# Substitutions in a minibinder against a SelO family protein

The target was a protein adenylyltransferase SelO family protein from Hyphomicrobiales.

Target sequence: VLQRGFRRKLGLLTEAEGDLQLAADFLDVLARGEVDFTLGFRRLADDLDAAQGQLTARQLFQDSGAFDAWSARWHERIASEAADTTSRRSAMHSMNPKFIPRNHRIEEMIQAALGGDFQPFDELLSVVGRPFDEQPGMERYAQPPRPDERVLQTFCGT

Starting binder sequence: SEEAREKLREKIEEFRAELEEKNPERFDQFEDLIDFLKNKDIDFDYPSDLEKIEEFLWENNPDVDFDDPEDLANALPLILLALVYLKFFP

A model of the two together, with the target as the first chain:
């Protein structure tokens, strides 16, 4: 199950030796580049054909060298499969959510509710109920926290 | 304010009570999520935490297809509410 999930997130439609290492290396590339994992995986579908003016995962890196090296291996692996880019993009979008319950937006929603404003509560609940969909006007919920938005404490109760 | 805090608590408790009455299966799932998330420092941008939640949902809901995006879409609002619930009912 976990192995199949990682392959699907990378748009790999078959099983091949080295697929799990390819996924692990992508996670490492994201971590070293300090790139948001959810956004990195979501945007990766646009790296299938970077010639279009799309929002790619590559664009998230300040220094894209490690990503470029990884991407070459990923494209080589994809070239071993007989699937068109449109089908692969759709498959990746169905496995990589755009909207998740991000801690900084949960905290923002709690503070608004404590001040009497429940619109962010209703809005966030609605947004995460369609996590794979594009939702016009809701891009703030897809964005990782800025440094001043990071939550230092979560629901962990100690 | 204390009044607004109580309103948020009441909204969550109303959701929980309605779920228990109208959809006992989802109520059990919600209670299992609360138990799973208790004492965990969950960060959805950390891939192992998201995988743990996905694996938990699959193991505790045999009809859930891990590859079915609607199963994740149905679970995320419950996860959100469980996280907020734990803030107010530790």
């Amino acid at each position: 199950v976990l192995q199949r999930g990682f392959r699907r997130k990378l748009g790999l439609l078959t099983e091949a030796e080295g697929d799990l290492q390819l996924a692990a290396d992508f996670l490492d590339v994201l971590a070293r580049g300090e790139v948001d994992f959810t956004l990195g995986f979501r945007r990766l579908a646009d790296d299938l054909d970077a010639a279009q003016g799309q929002l790619t995962a590559r664009q998230l890196f300040q220094d894209s060298g490690a990503f470029d090296a990884w991407s070459a291996r990923w494209h080589e692996r994809i070239a071993s499969e007989a699937a068109d880019t449109t089908s692969r993009r759709s498959a990746m979008h169905s496995m990589n959510p755009k909207f998740i319950p991000r801690n900084h937006r949960i905290e923002e929603m709690i503070q608004a509710a404590l001040g009497g404003d429940f619109q962010p509560f209703d809005e966030l609940l609605s947004v995460v109920g369609r996590p794979f969909d594009e939702q016009p006007g809701m891009e703030r919920y897809a964005q990782p926290p800025r440094p001043d938005e990071r939550v230092l404490q979560t629901f962990c109760g100690t | 304010s204390e009044e607004a805090r109580e309103k948020l608590r009441e909204k969550i408790e109303e959701f929980r009570a309605e779920l228990e009455e109208k959809n006992p299966e989802r109520f059990d799932q919600f209670e299992d999520l609360i138990d799973f998330l208790k004492n965990k420092d969950i960060d959805f941008d950390y891939p192992s935490d998201l995988e743990k939640i996905e694996e938990f949902l699959w193991e505790n809901n045999p009809d859930v297809d891990f590859d079915d995006p609607e199963d994740l879409a149905n679970a995320l609002p419950l996860i959100l509410l469980a996280l907020v619930y734990l803030k107010f009912f530790p």

All structures and binding outcomes described here were computed predictions, not measurements.

## Helix 4 and its neighbors

The first variant, P47K/P77S, replaced the binder's Pro47, which lay against target Phe37, and Pro77, which met target Val128 and Gly129. It ranked far worse than the starting design, which remained the reference. The complex could not be modelled confidently. Both prolines may have supplied nonpolar surface or backbone rigidity, but their effects could not be separated.

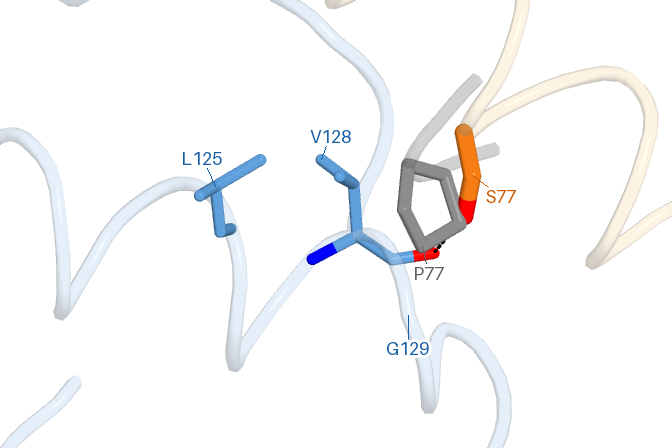
P77S near target Leu125, Val128 and Gly129, with the old side chain gray, the new one orange and target residues blue. In every panel, a dashed line is a polar contact in that particular model; only those that persist from model to model count as bonds in the text.

L8N/L80Q altered Leu8 in helix 1, which touched target Ala113, Phe118 and Phe121, and Leu80 in helix 4, which sat among target Pro101, Ile106, Leu124, Leu125 and Val128. This variant was predicted to bind far more weakly, and no reliable pose emerged. Polar amides probably suited these greasy surfaces poorly, since burying them costs hydrogen bonds to water.

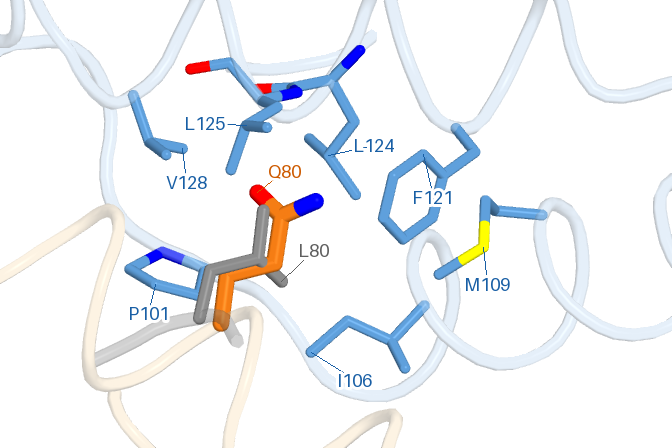
L80Q among target Pro101, Ile106, Leu124, Leu125 and Val128.

## Position 50 and the interface margins

L50Q changed a leucine in helix 3 that had no consistent target contact. It ranked higher and became the reference. Gln50 only grazed target Thr38 and Ile100, while binder Asp45 and Leu83 gained packing against target Arg102 and Ile106, respectively. A polar side chain may have suited this margin better and let the interface settle differently.

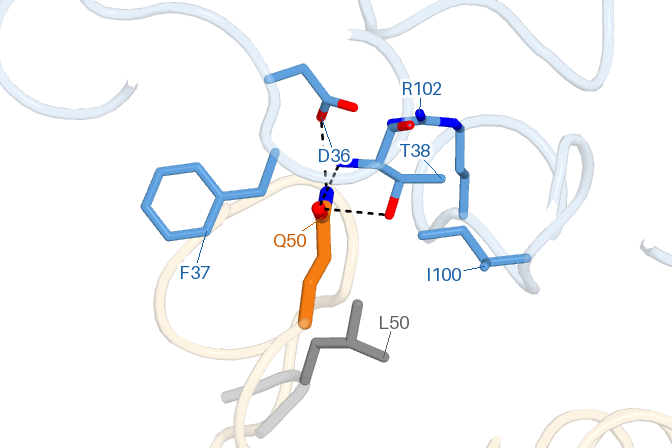
L50Q near target Phe37, Thr38 and Ile100, with the old binder laid onto the new pose.

A4T/Q50M replaced that glutamine along with Ala4, which rested on target Leu114. The pair was expected to reduce affinity and was dropped. Thr4 added a hydrogen bond to the Leu114 backbone, but Met50 found no stable partner, and the packing gained by Asp45 and Leu83 disappeared. That reversal suggested position 50 as the cause, without proving it.

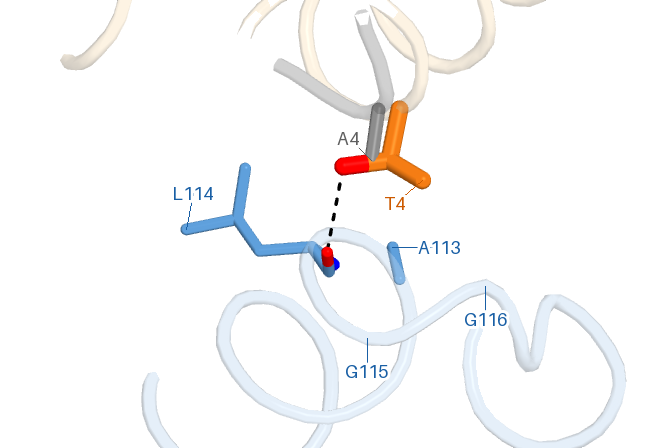
A4T beside target Ala113, Leu114, Gly115 and Gly116.

## Around target Pro101 and Pro131

In D67Q/L76Y, the outgoing Asp67 had hydrogen-bonded to the backbone of target Gly5 and, through its own backbone, to target Arg8. Leu76 had touched target Pro101 and Pro131. The variant ranked lower than the reference. Tyr76 additionally reached target Ile100 and Val128, while Gln67 kept only the Arg8 bond. The lost hydrogen bond or the ring's bulk may have outweighed the extra packing.

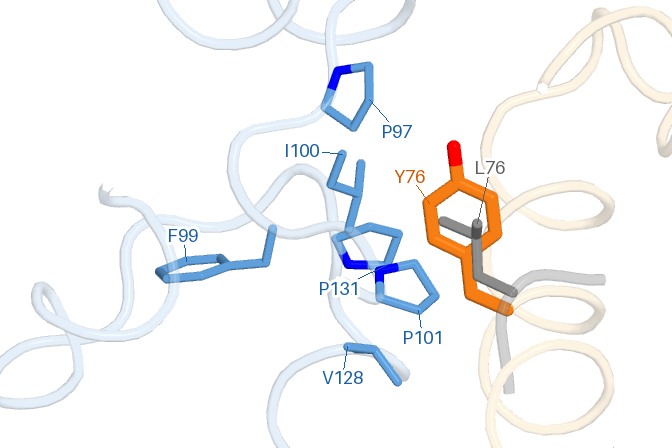
L76Y among target Ile100, Pro101, Val128 and Pro131.

L76R/I79M changed the same leucine together with Ile79, which brushed target Pro101. This too was predicted to diminish binding. Arg76 retained Pro131 but lost Pro101, and Met79 remained peripheral. A charged group was probably a poor match for the proline rings, although the methionine could also have contributed.

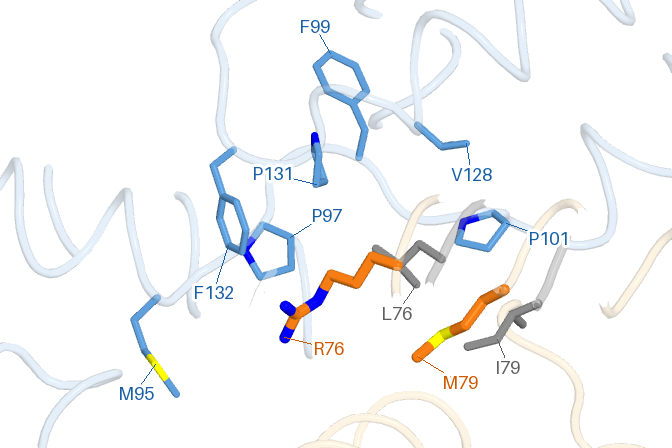
L76R/I79M near target Pro101, Val128, Pro131 and Phe132.

F44V shortened a binder loop residue that lay across target Ile100 and Pro101. On its own, it ranked far below the reference. Val44 touched only Pro101, a modest change in contacts for so large an effect. Its short, β-branched side chain may have filled the space poorly or constrained the loop.

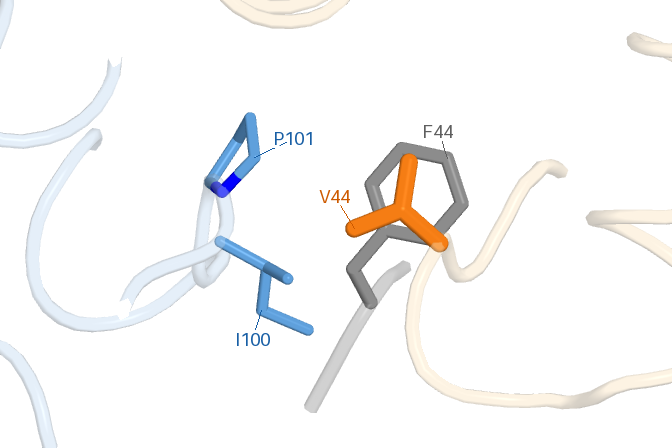
F44V beside target Ile100 and Pro101.

L72Y enlarged a helix 4 residue in contact with target Pro97 and Phe132. Predicted affinity was essentially unchanged, and the reference kept its leucine. Tyr72 had the same partners, while binder Leu76 slipped off target Pro101. The site apparently had room for a ring but gained nothing from it.

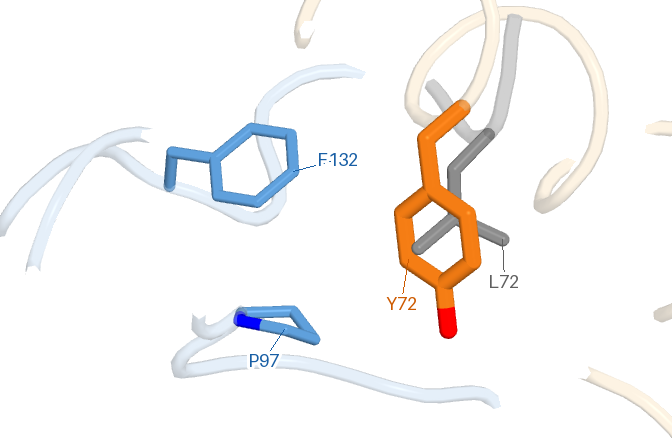
L72Y beside target Pro97 and Phe132.

## Helix 1 and the end of helix 4

E2N/A4E replaced Glu2, which had no regular partner on the target, and Ala4, which touched target Leu114. The variant was predicted to boost binding and became the reference. Asn2 stayed clear of the target, whereas Glu4 reached both Leu114 and Gly116. Binder Pro69 and Lys87 also gained contacts with target Met95 and Asn103, respectively. Glutamate may have covered more surface while leaving its charge in water, though neither substitution was tested alone.

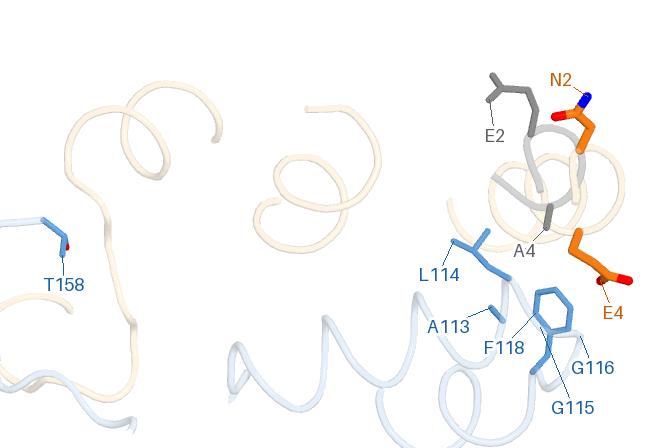
E2N/A4E near target Leu114, Gly115 and Gly116.

L8Y/Y46D/D65W changed Leu8, by then touching target Ile110, Ala113, Phe118 and Phe121, and two loop residues: Tyr46, against target Arg150, and Asp65, salt-bridged to target Arg4. It ranked much worse. Tyr8 lost Ile110, and neither Asp46 nor Trp65 held a target contact. Losses at all three sites plausibly added up.

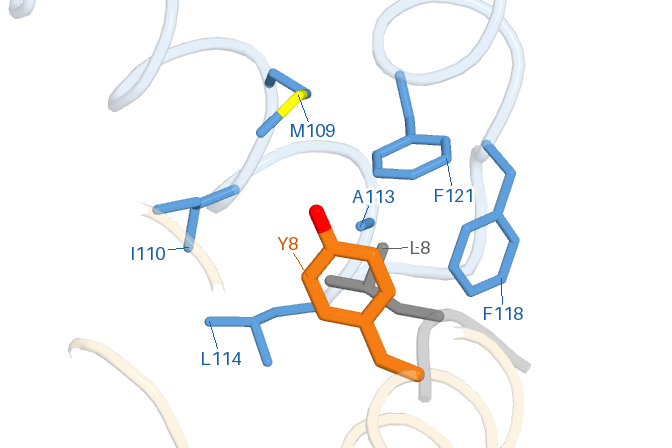
L8Y among target Ile110, Ala113, Phe118 and Phe121.

K87F replaced a lysine lying along target Asn103 and Ile106. It was expected to reduce affinity. Phe87 met target Ile110 instead, and the salt bridge from binder Lys11 to target Asp122 was lost, despite some new contacts elsewhere. Lysine, with its flexible stem and charged tip, probably fitted this partly polar surface better.

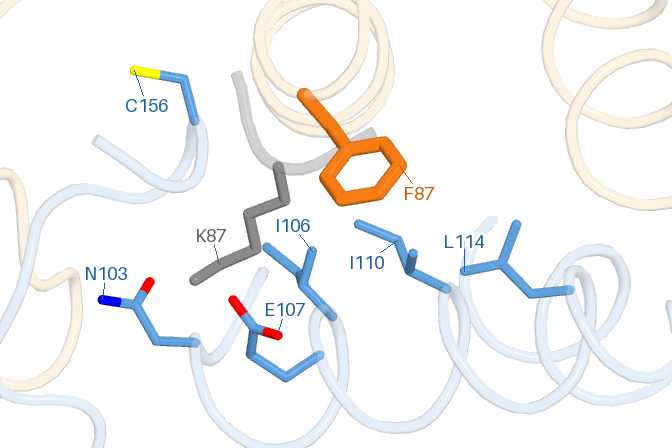
K87F near target Asn103, Ile106, Glu107 and Ile110.

L8F/I42A altered Leu8 again, in its site between target Ile110, Ala113, Phe118 and Phe121, plus Ile42, which skimmed target Asn103. The result ranked lower. Both new residues kept the old partners, so the local contacts offered no explanation. Binder Lys87 did lose target Asn103 and Ile106, as it had in the variant carrying Tyr8, hinting that a ring at position 8 shifted the binder.

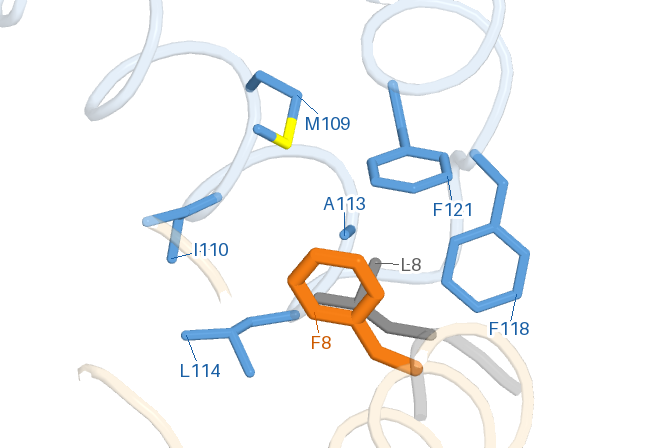
L8F among target Ile110, Ala113, Phe118 and Phe121.

K87L/F88W exchanged the lysine on target Asn103 and Ile106 and the adjacent phenylalanine on target Ile110. Binding was predicted to be far weaker. Leu87 made only glancing contact with target Ile106 and Cys156. Trp88 extended to target Leu114, while binder Leu8 lost Ile110. The indole may have crowded helix 1, compounding the loss of the lysine.

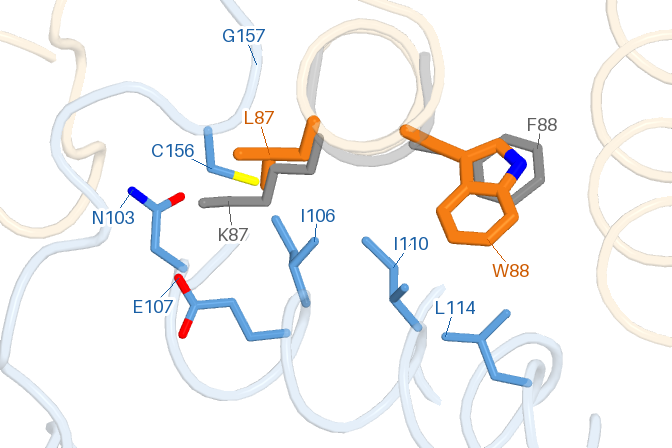
K87L/F88W near target Asn103, Ile106, Ile110, Leu114 and Cys156.

## The central hydrophobic surface and its surroundings

E4L/L80I replaced Glu4, on target Leu114 and Gly116, and Leu80, among target Pro101, Ile106, Leu124, Leu125 and Val128. It ranked worse than the reference. Leu4 added target Gly115 and Ile80 kept the same neighbors, but the Lys11 salt bridge to target Asp122 broke, and binder Leu8 and Phe15 lost target Ile110 and Leu125, respectively. Either substitution may have nudged helix 1 out of place.

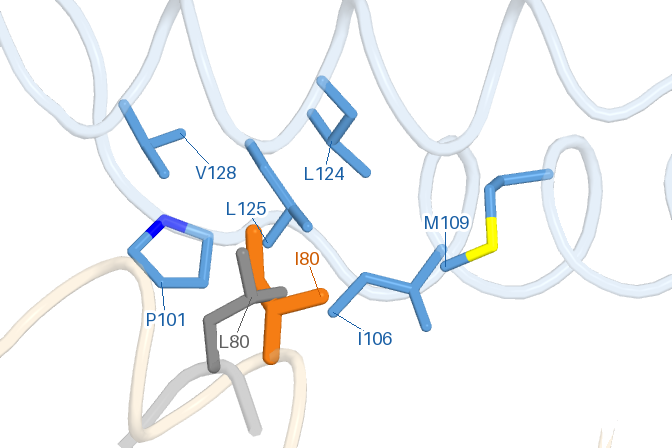
L80I among target Pro101, Ile106, Leu124, Leu125 and Val128.

F44M/W58M/V84M changed Phe44, on target Ile100 and Pro101, Trp58, by then without a lasting target contact, and Val84, on target Met109. This variant was predicted to bind more tightly and became the reference. Met84 reached target Phe121 as well as Met109, plausibly filling out the hydrophobic core, while Met58 stayed off the target. Met44 touched only Pro101, just as Val44 had, so losing Ile100 was not prohibitive in itself. The gain could not be assigned to any one methionine.

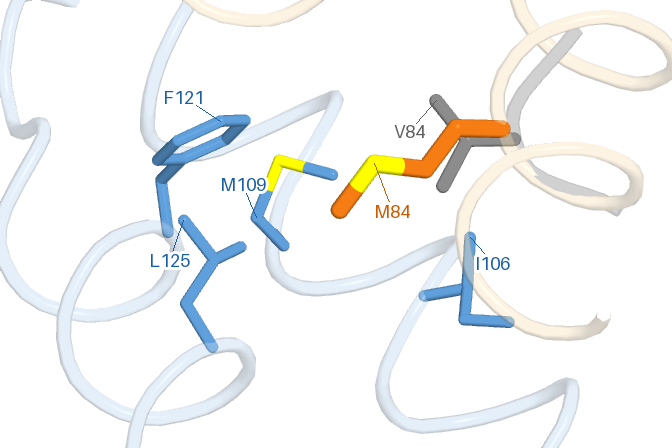
V84M near target Ile106, Met109, Phe121 and Leu125.

## What the target favored

That variant was the best overall. It carried E2N/A4E/F44M/L50Q/W58M/V84M and ranked far higher than the starting design, with a confidently predicted interface.

Final binder sequence: SNEEREKLREKIEEFRAELEEKNPERFDQFEDLIDFLKNKDIDMDYPSDQEKIEEFLMENNPDVDFDDPEDLANALPLILLALMYLKFFP

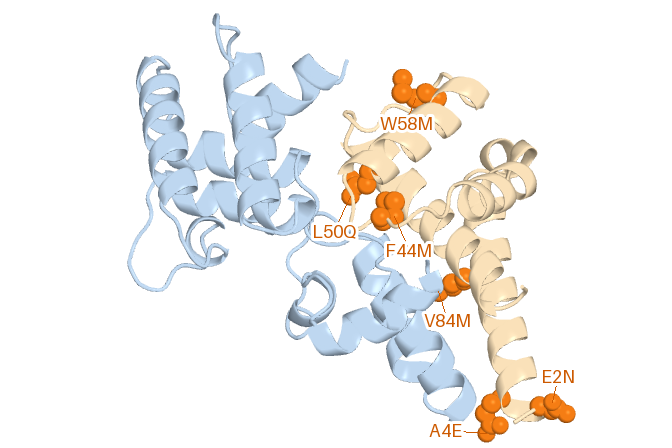
The final complex, with the target pale blue, the binder pale orange and side chains that differ from the start as orange spheres.

The predictions favored nonpolar side chains across the center of the site. In helix 1, binder Leu8, Ile12 and Phe15 covered target Ile110, Ala113, Phe118, Phe121 and Leu125. In helix 4, Leu76, Pro77, Leu80, Met84 and Phe88 spanned target Pro131, Val128, Pro101, Ile106, Met109 and Ile110. Binder Pro47 rested on target Phe37, and position 44 did best with a long hydrophobic side chain beside target Pro101. Position 72 accepted either leucine or tyrosine.

Around the rim, the predictions favored polar residues. In the final model, binder Gln50 and Asp67 hydrogen-bonded to target Thr38 and the Gly5 backbone, while Lys11, Asp45 and Lys87 formed salt bridges with target Asp122, Arg102 and Glu107, respectively. Binder Glu4 lay against target Leu114 and Gly116.

The clearest substitutions to avoid, each tested alone, were valine at binder position 44 and phenylalanine at 87. Combined variants also argued, less directly, against polar residues at 8, 76 and 80, aromatic rings at 8 and 76, and hydrophobic replacements for Gln50 or Lys87. Extra local contacts often came with losses elsewhere and did not reliably improve predicted binding.